An arginine set among the glutamates and leucines of a helix marks this site on the exodeoxyribonuclease 7 small subunit from Dethiosulfovibrio, and both chains of the starting antibody Fv reach it. All structures and binding outcomes here are computed, not measured.

Target: MRFSEKMTLLEEIVHKLETEKLPLEDSLELFERGISLVSEAKGFLSEAEQRISMVTDKGQEPVILEGVTEDGGR

Starting Fv: VH: QVQLQESGPGLVAPSQSLSITCTVSGFSLTSYDVNWVRQPPGKGLEWLGMIWYGGSTYYNSALKSRLSISKDNSKSQVFLKMNSLHTDDTARYYCARIGDDNLLYWGQGTTVTVSS VL: DIVLTQSPASLSASVGETVTITCRASGNIYNFLAWYQQKQGKSPQLLVYYSRFLEDGVPSRFSGSGSGTQYSLKINSLQPDDFGSYYCQHLSRRSSTFGGGTKLEIK

Numbering is sequential along each chain. The arginine is target R33. Each variant is built on and compared with the best design so far, the incumbent.

The first variant is light-chain N31Y/Y49E/Y50N. N31 hydrogen-bonds to target K16, Y49 to target E5, and Y50 to target E12 and K16. With these swaps, the binder is expected to bind about as tightly, and the incumbent stays. Those bonds disappear, but E49 bonds to the target M1 backbone and light-chain F32 and F53 gain packing, which may compensate.

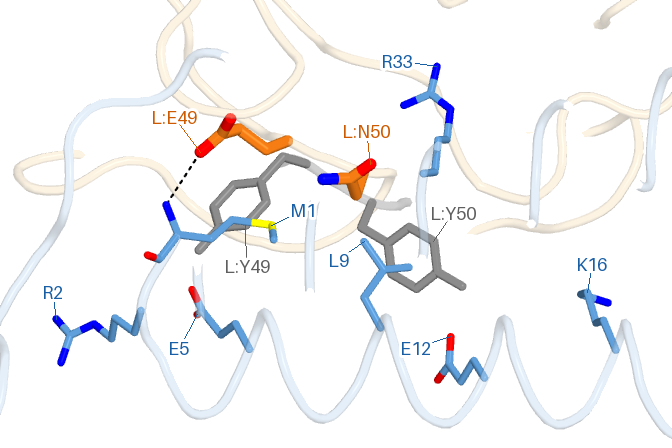
Light-chain Y49E/Y50N near target M1, E5, E12 and K16, with old side chains gray, new ones orange and target residues blue. Dashes in these pictures mark polar contacts in a single prediction; the text goes by what most predictions agree on, which may be fewer bonds.

Light-chain Y50V/R52H replaces two partners of target E12, one hydrogen-bonded and one salt-bridged. For this variant, the predicted strength of binding shrinks. No reliable pose emerges. Since Y50N was tolerated, losing the arginine's charge is a plausible cause.

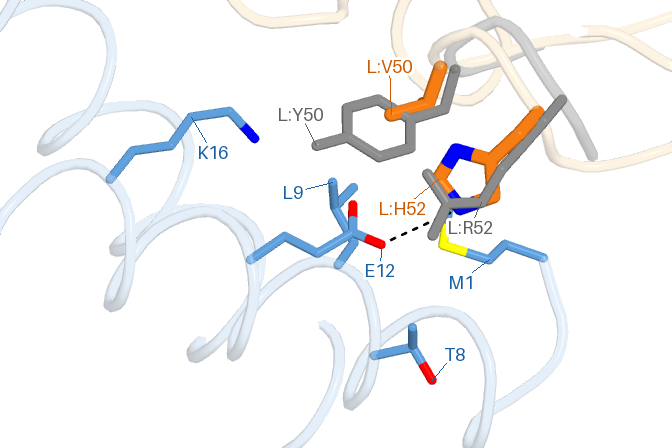
Light-chain Y50V/R52H near target L9, E12 and K16.

In light-chain Y30A/F32Y/R94I, Y30 starts against target L22, D26 and L30, F32 against target L9, L30 and R33, and R94 paired with target E32. This binder is predicted to underperform the incumbent by far. Its placement is uncertain, though lost packing, a hydroxyl among leucines and a lost charge could each contribute.

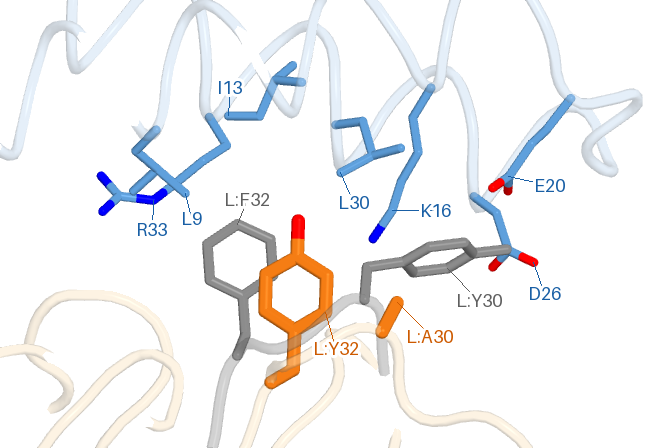
Light-chain Y30A/F32Y near target L9, D26, L30 and R33.

Light-chain L91Y/S92L/R93K alters CDR-L3, where the L91 backbone bonds to target R33, S92 grazes the surface, and R93 holds target E29 and E32. Modelled binding after these swaps is much weaker. The complex is too uncertain to interpret, although leucine seems ill suited to such charged surroundings.

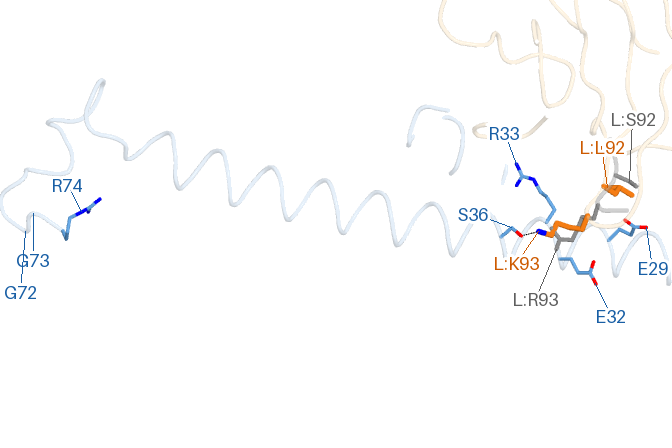
Light-chain S92L/R93K near target E29, E32 and R33.

Heavy-chain Y53W/D101Q comes with light-chain R94H. Y53 brushes target R74, D101 forms salt bridges with target R33 and R74, and R94 pairs with target E32. Judged against the incumbent, this variant's computed hold is looser. The pose is unresolved, but neutralizing both charged partners probably matters.

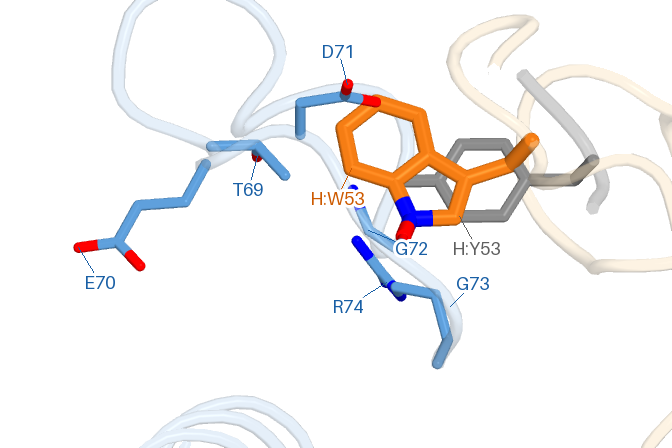
Heavy-chain Y53W near target residues T69 to R74.

Heavy-chain Y53F/I98V, at positions that only skim target R74, joins light-chain F32G, whose original ring rests on target L9, L30 and R33. With these swaps, the binder is expected to bind far less tightly. No dependable structure results, and deleting the ring is the likeliest cause.

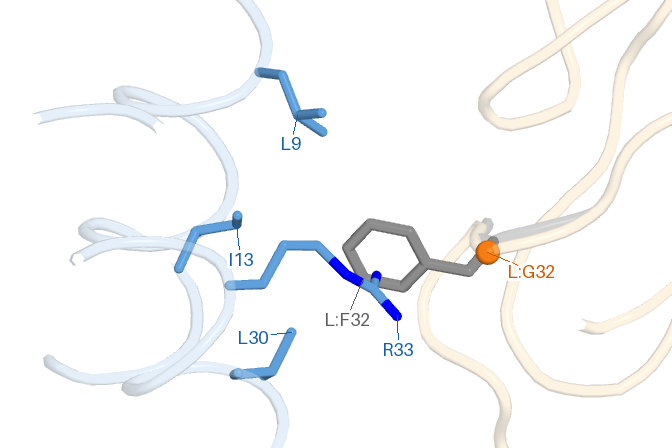
Light-chain F32G near target L9, I13, L30 and R33.

Heavy-chain D101R reverses the charge facing target R33, while light-chain Y50F removes the hydroxyl bonded to target E12 and K16. For this variant, predicted binding strength falls sharply. The model finds no convincing placement, and repulsion between arginines is a reasonable suspect.

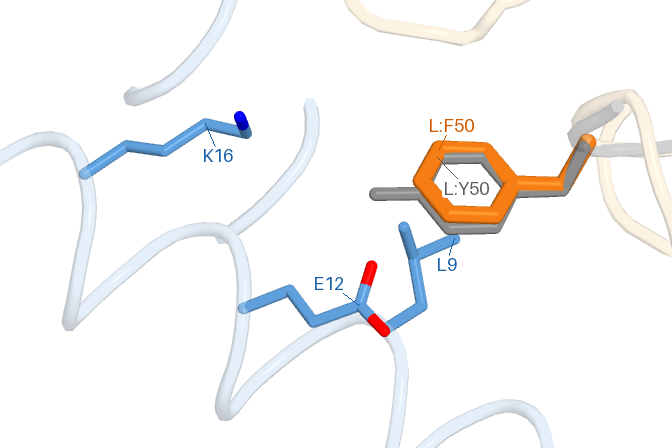
Light-chain Y50F near target L9, E12 and K16.

Light-chain L91Y/S92R changes the residue whose backbone bonds to target R33 and the serine lying loosely by target E29. This binder is predicted to outbind the incumbent and replaces it. R92 forms a salt bridge with target D26 and packs against E29, while Y91 makes no consistent contact here. A positive charge on this acidic patch probably explains the gain.

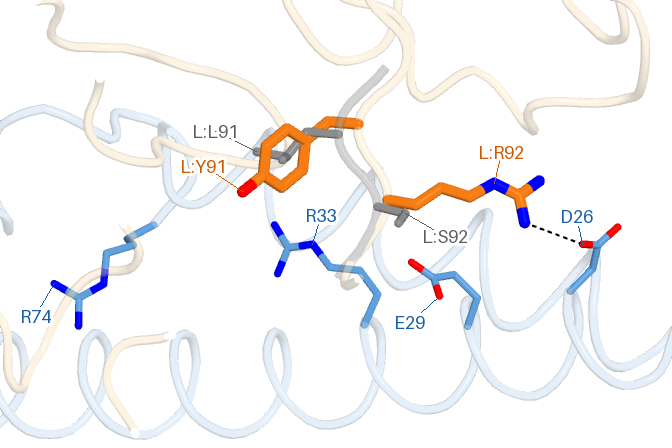
Light-chain L91Y/S92R near target D26, E29 and R33.

Light-chain Y30Q/N31W/R92G follows. Y30 and R92 both engage target D26, and N31 now only grazes target K16. Computed binding after these swaps is much weaker. The pose shifts, and although Q30 and W31 find some packing, both links to D26 vanish and light-chain F32 leaves target L9. Releasing D26 may unseat the neighboring contacts.

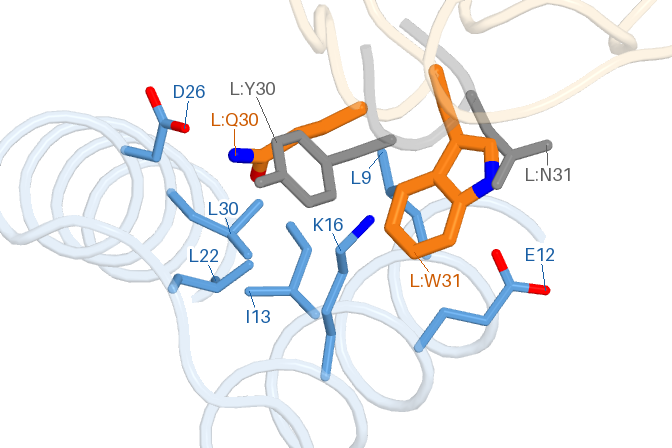
Light-chain Y30Q/N31W near target E12, K16, L22 and D26.

Heavy-chain S56N accompanies light-chain R92S/S96A. Only R92 has steady target contacts, with D26 and E29. Against the incumbent, this variant's modelled hold is looser. S92 merely brushes E29 and the other new residues stay out of contact, which points to the lost salt bridge.

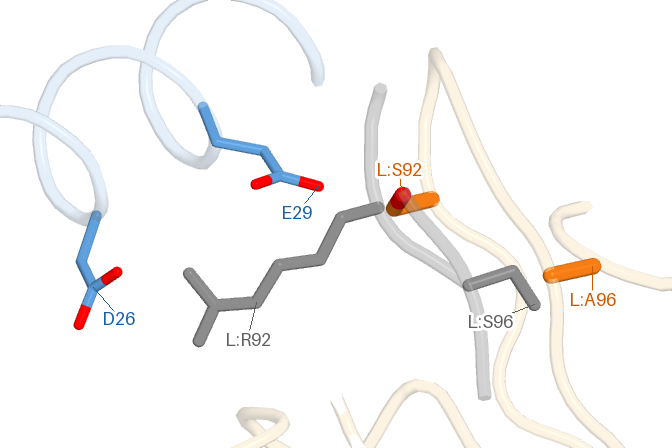
Light-chain R92S/S96A near target D26 and E29.

Light-chain R52F/R94K replaces the arginines paired with target E12 and E32. With these swaps, the binder is expected to bind much less tightly. Neither new residue keeps a stable contact. Phenylalanine lacks the charge, and lysine may lack the reach or geometry.

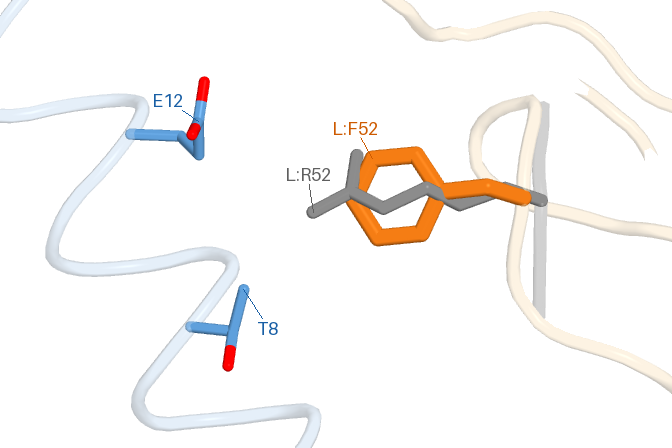
Light-chain R52F near target T8 and E12.

Heavy-chain Y53K/G99Q, at positions without steady contacts, comes with light-chain Y30R, where the tyrosine lies on target K16 and L22 and hydrogen-bonds to D26. For this variant, the predicted strength of binding grows, and it becomes the incumbent. R30 keeps that packing and forms salt bridges with target E20 and D26, its long stem and charged tip apparently suiting this mixed surface. K53 and Q99 make no steady contact, but heavy-chain D100 gains a salt bridge to target K6, so the credit may be shared.

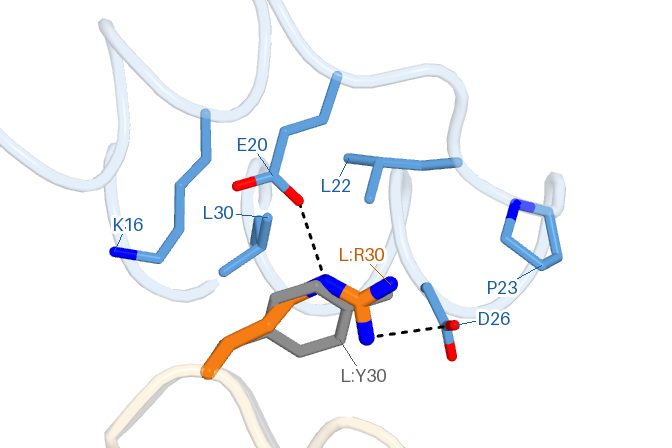
Light-chain Y30R near target K16, E20, L22 and D26.

Heavy-chain D101T replaces the acid paired with target R33, and light-chain F53L the ring lying on target E5 and T8. This binder is predicted to fall far short of the incumbent. No trustworthy pose remains, and either the lost charge or the lost flat surface could be responsible.

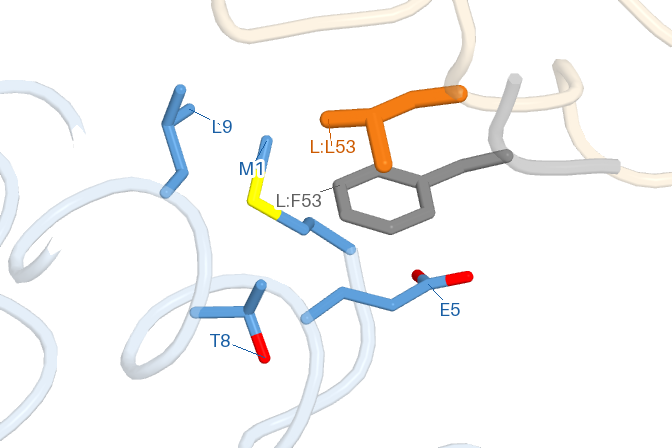
Light-chain F53L near target E5, T8 and L9.

Heavy-chain D101S with light-chain Y49A/F53S changes the same positions, plus the framework tyrosine touching target M1 and E5. Modelled binding after these swaps is far weaker. The placement is again uncertain, but such small side chains probably leave the target's N-terminal end uncovered and R33 unpaired.

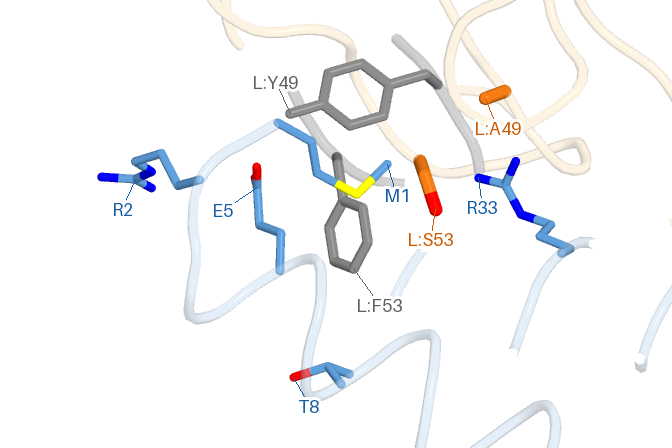
Light-chain Y49A/F53S near target M1, E5 and T8.

Heavy-chain D33N/I98E, at positions lacking steady contacts, joins light-chain R93K, where the arginine lies on target E29 and pairs with E32. Judged against the incumbent, this variant's computed hold is firmer, and all three swaps carry forward. K93 loses the salt bridge but keeps the backbone bond to E29 and adds packing on target R33, while light-chain R92 gains a salt bridge with E29. The loop may fit better, though indirect effects of N33 and E98, still out of contact, cannot be excluded.

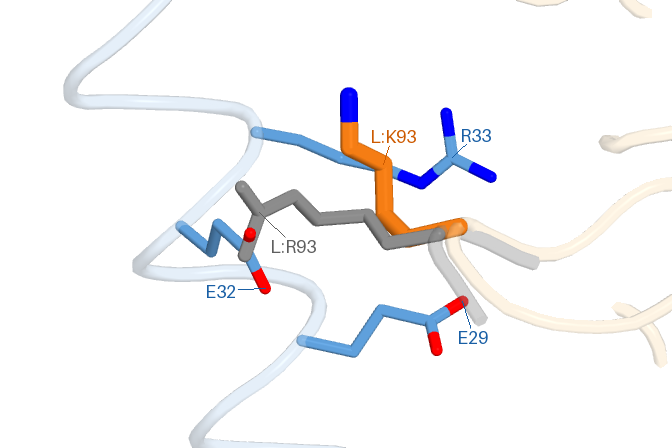
Light-chain R93K near target E29, E32 and R33.

Light-chain F32L/F53L replaces the ring on target L9, I13, L30 and R33 and the ring on target E5 and T8. With these swaps, the binder is expected to bind far less tightly. L32 retains only R33, L53 moves to target L9, and the hydrogen bonds from light-chain Y49 and Y91 to the target disappear. Leucine seems unable to cover the same surface as a ring.

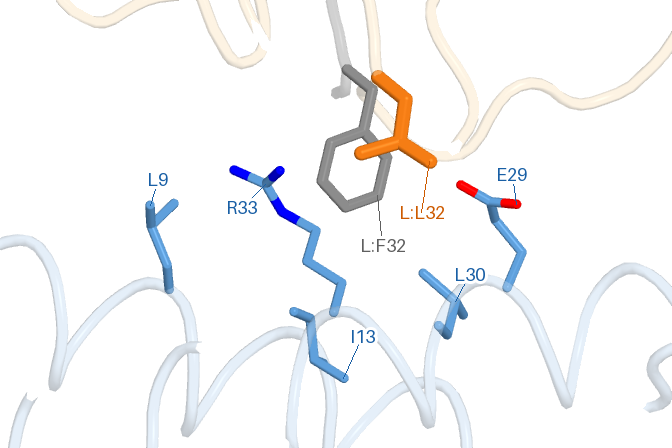
Light-chain F32L near target L9, I13, L30 and R33.

The best design overall carries heavy-chain D33N/Y53K/I98E/G99Q and light-chain Y30R/L91Y/S92R/R93K. Its interface is modelled with confidence, and its predicted binding is far stronger than that of the starting Fv.

Final Fv: VH: QVQLQESGPGLVAPSQSLSITCTVSGFSLTSYNVNWVRQPPGKGLEWLGMIWKGGSTYYNSALKSRLSISKDNSKSQVFLKMNSLHTDDTARYYCAREQDDNLLYWGQGTTVTVSS VL: DIVLTQSPASLSASVGETVTITCRASGNIRNFLAWYQQKQGKSPQLLVYYSRFLEDGVPSRFSGSGSGTQYSLKINSLQPDDFGSYYCQHYRKRSSTFGGGTKLEIK

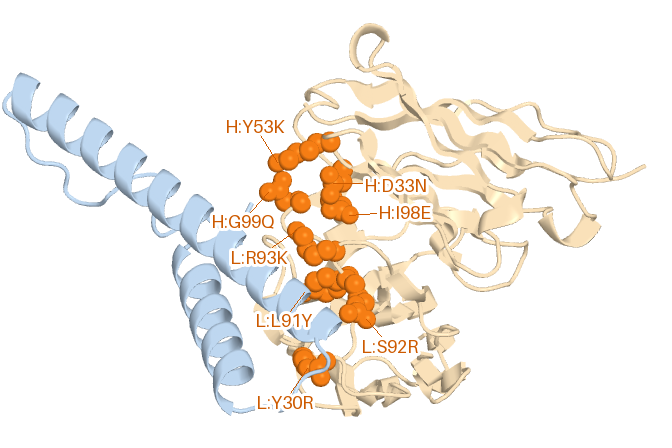
The final complex, with the target pale blue, the binder pale orange and side chains that differ from the start as orange spheres.

The predictions favor positive charge facing the target's acids: arginine at light-chain 30 for E20 and D26, at 92 for D26 and E29, at 52 for E12 and at 94 for E32, with lysine accommodated at 93. Facing the target's basic residues, they favor aspartate at heavy-chain 101 for R33, and the aspartate at 100, never varied, pairs with K6. They also favor phenylalanine at light-chain 32, over target L9, I13 and L30, and at 53, over target E5 and T8. Light-chain 31, 49 and 50 look more tolerant, at least in one combination.

The changes to avoid are shrinking those rings, neutralizing or reversing heavy-chain D101, and giving up the arginines, even for lysine at light-chain 94. Because every variant combines swaps, these preferences remain inferences about the individual positions.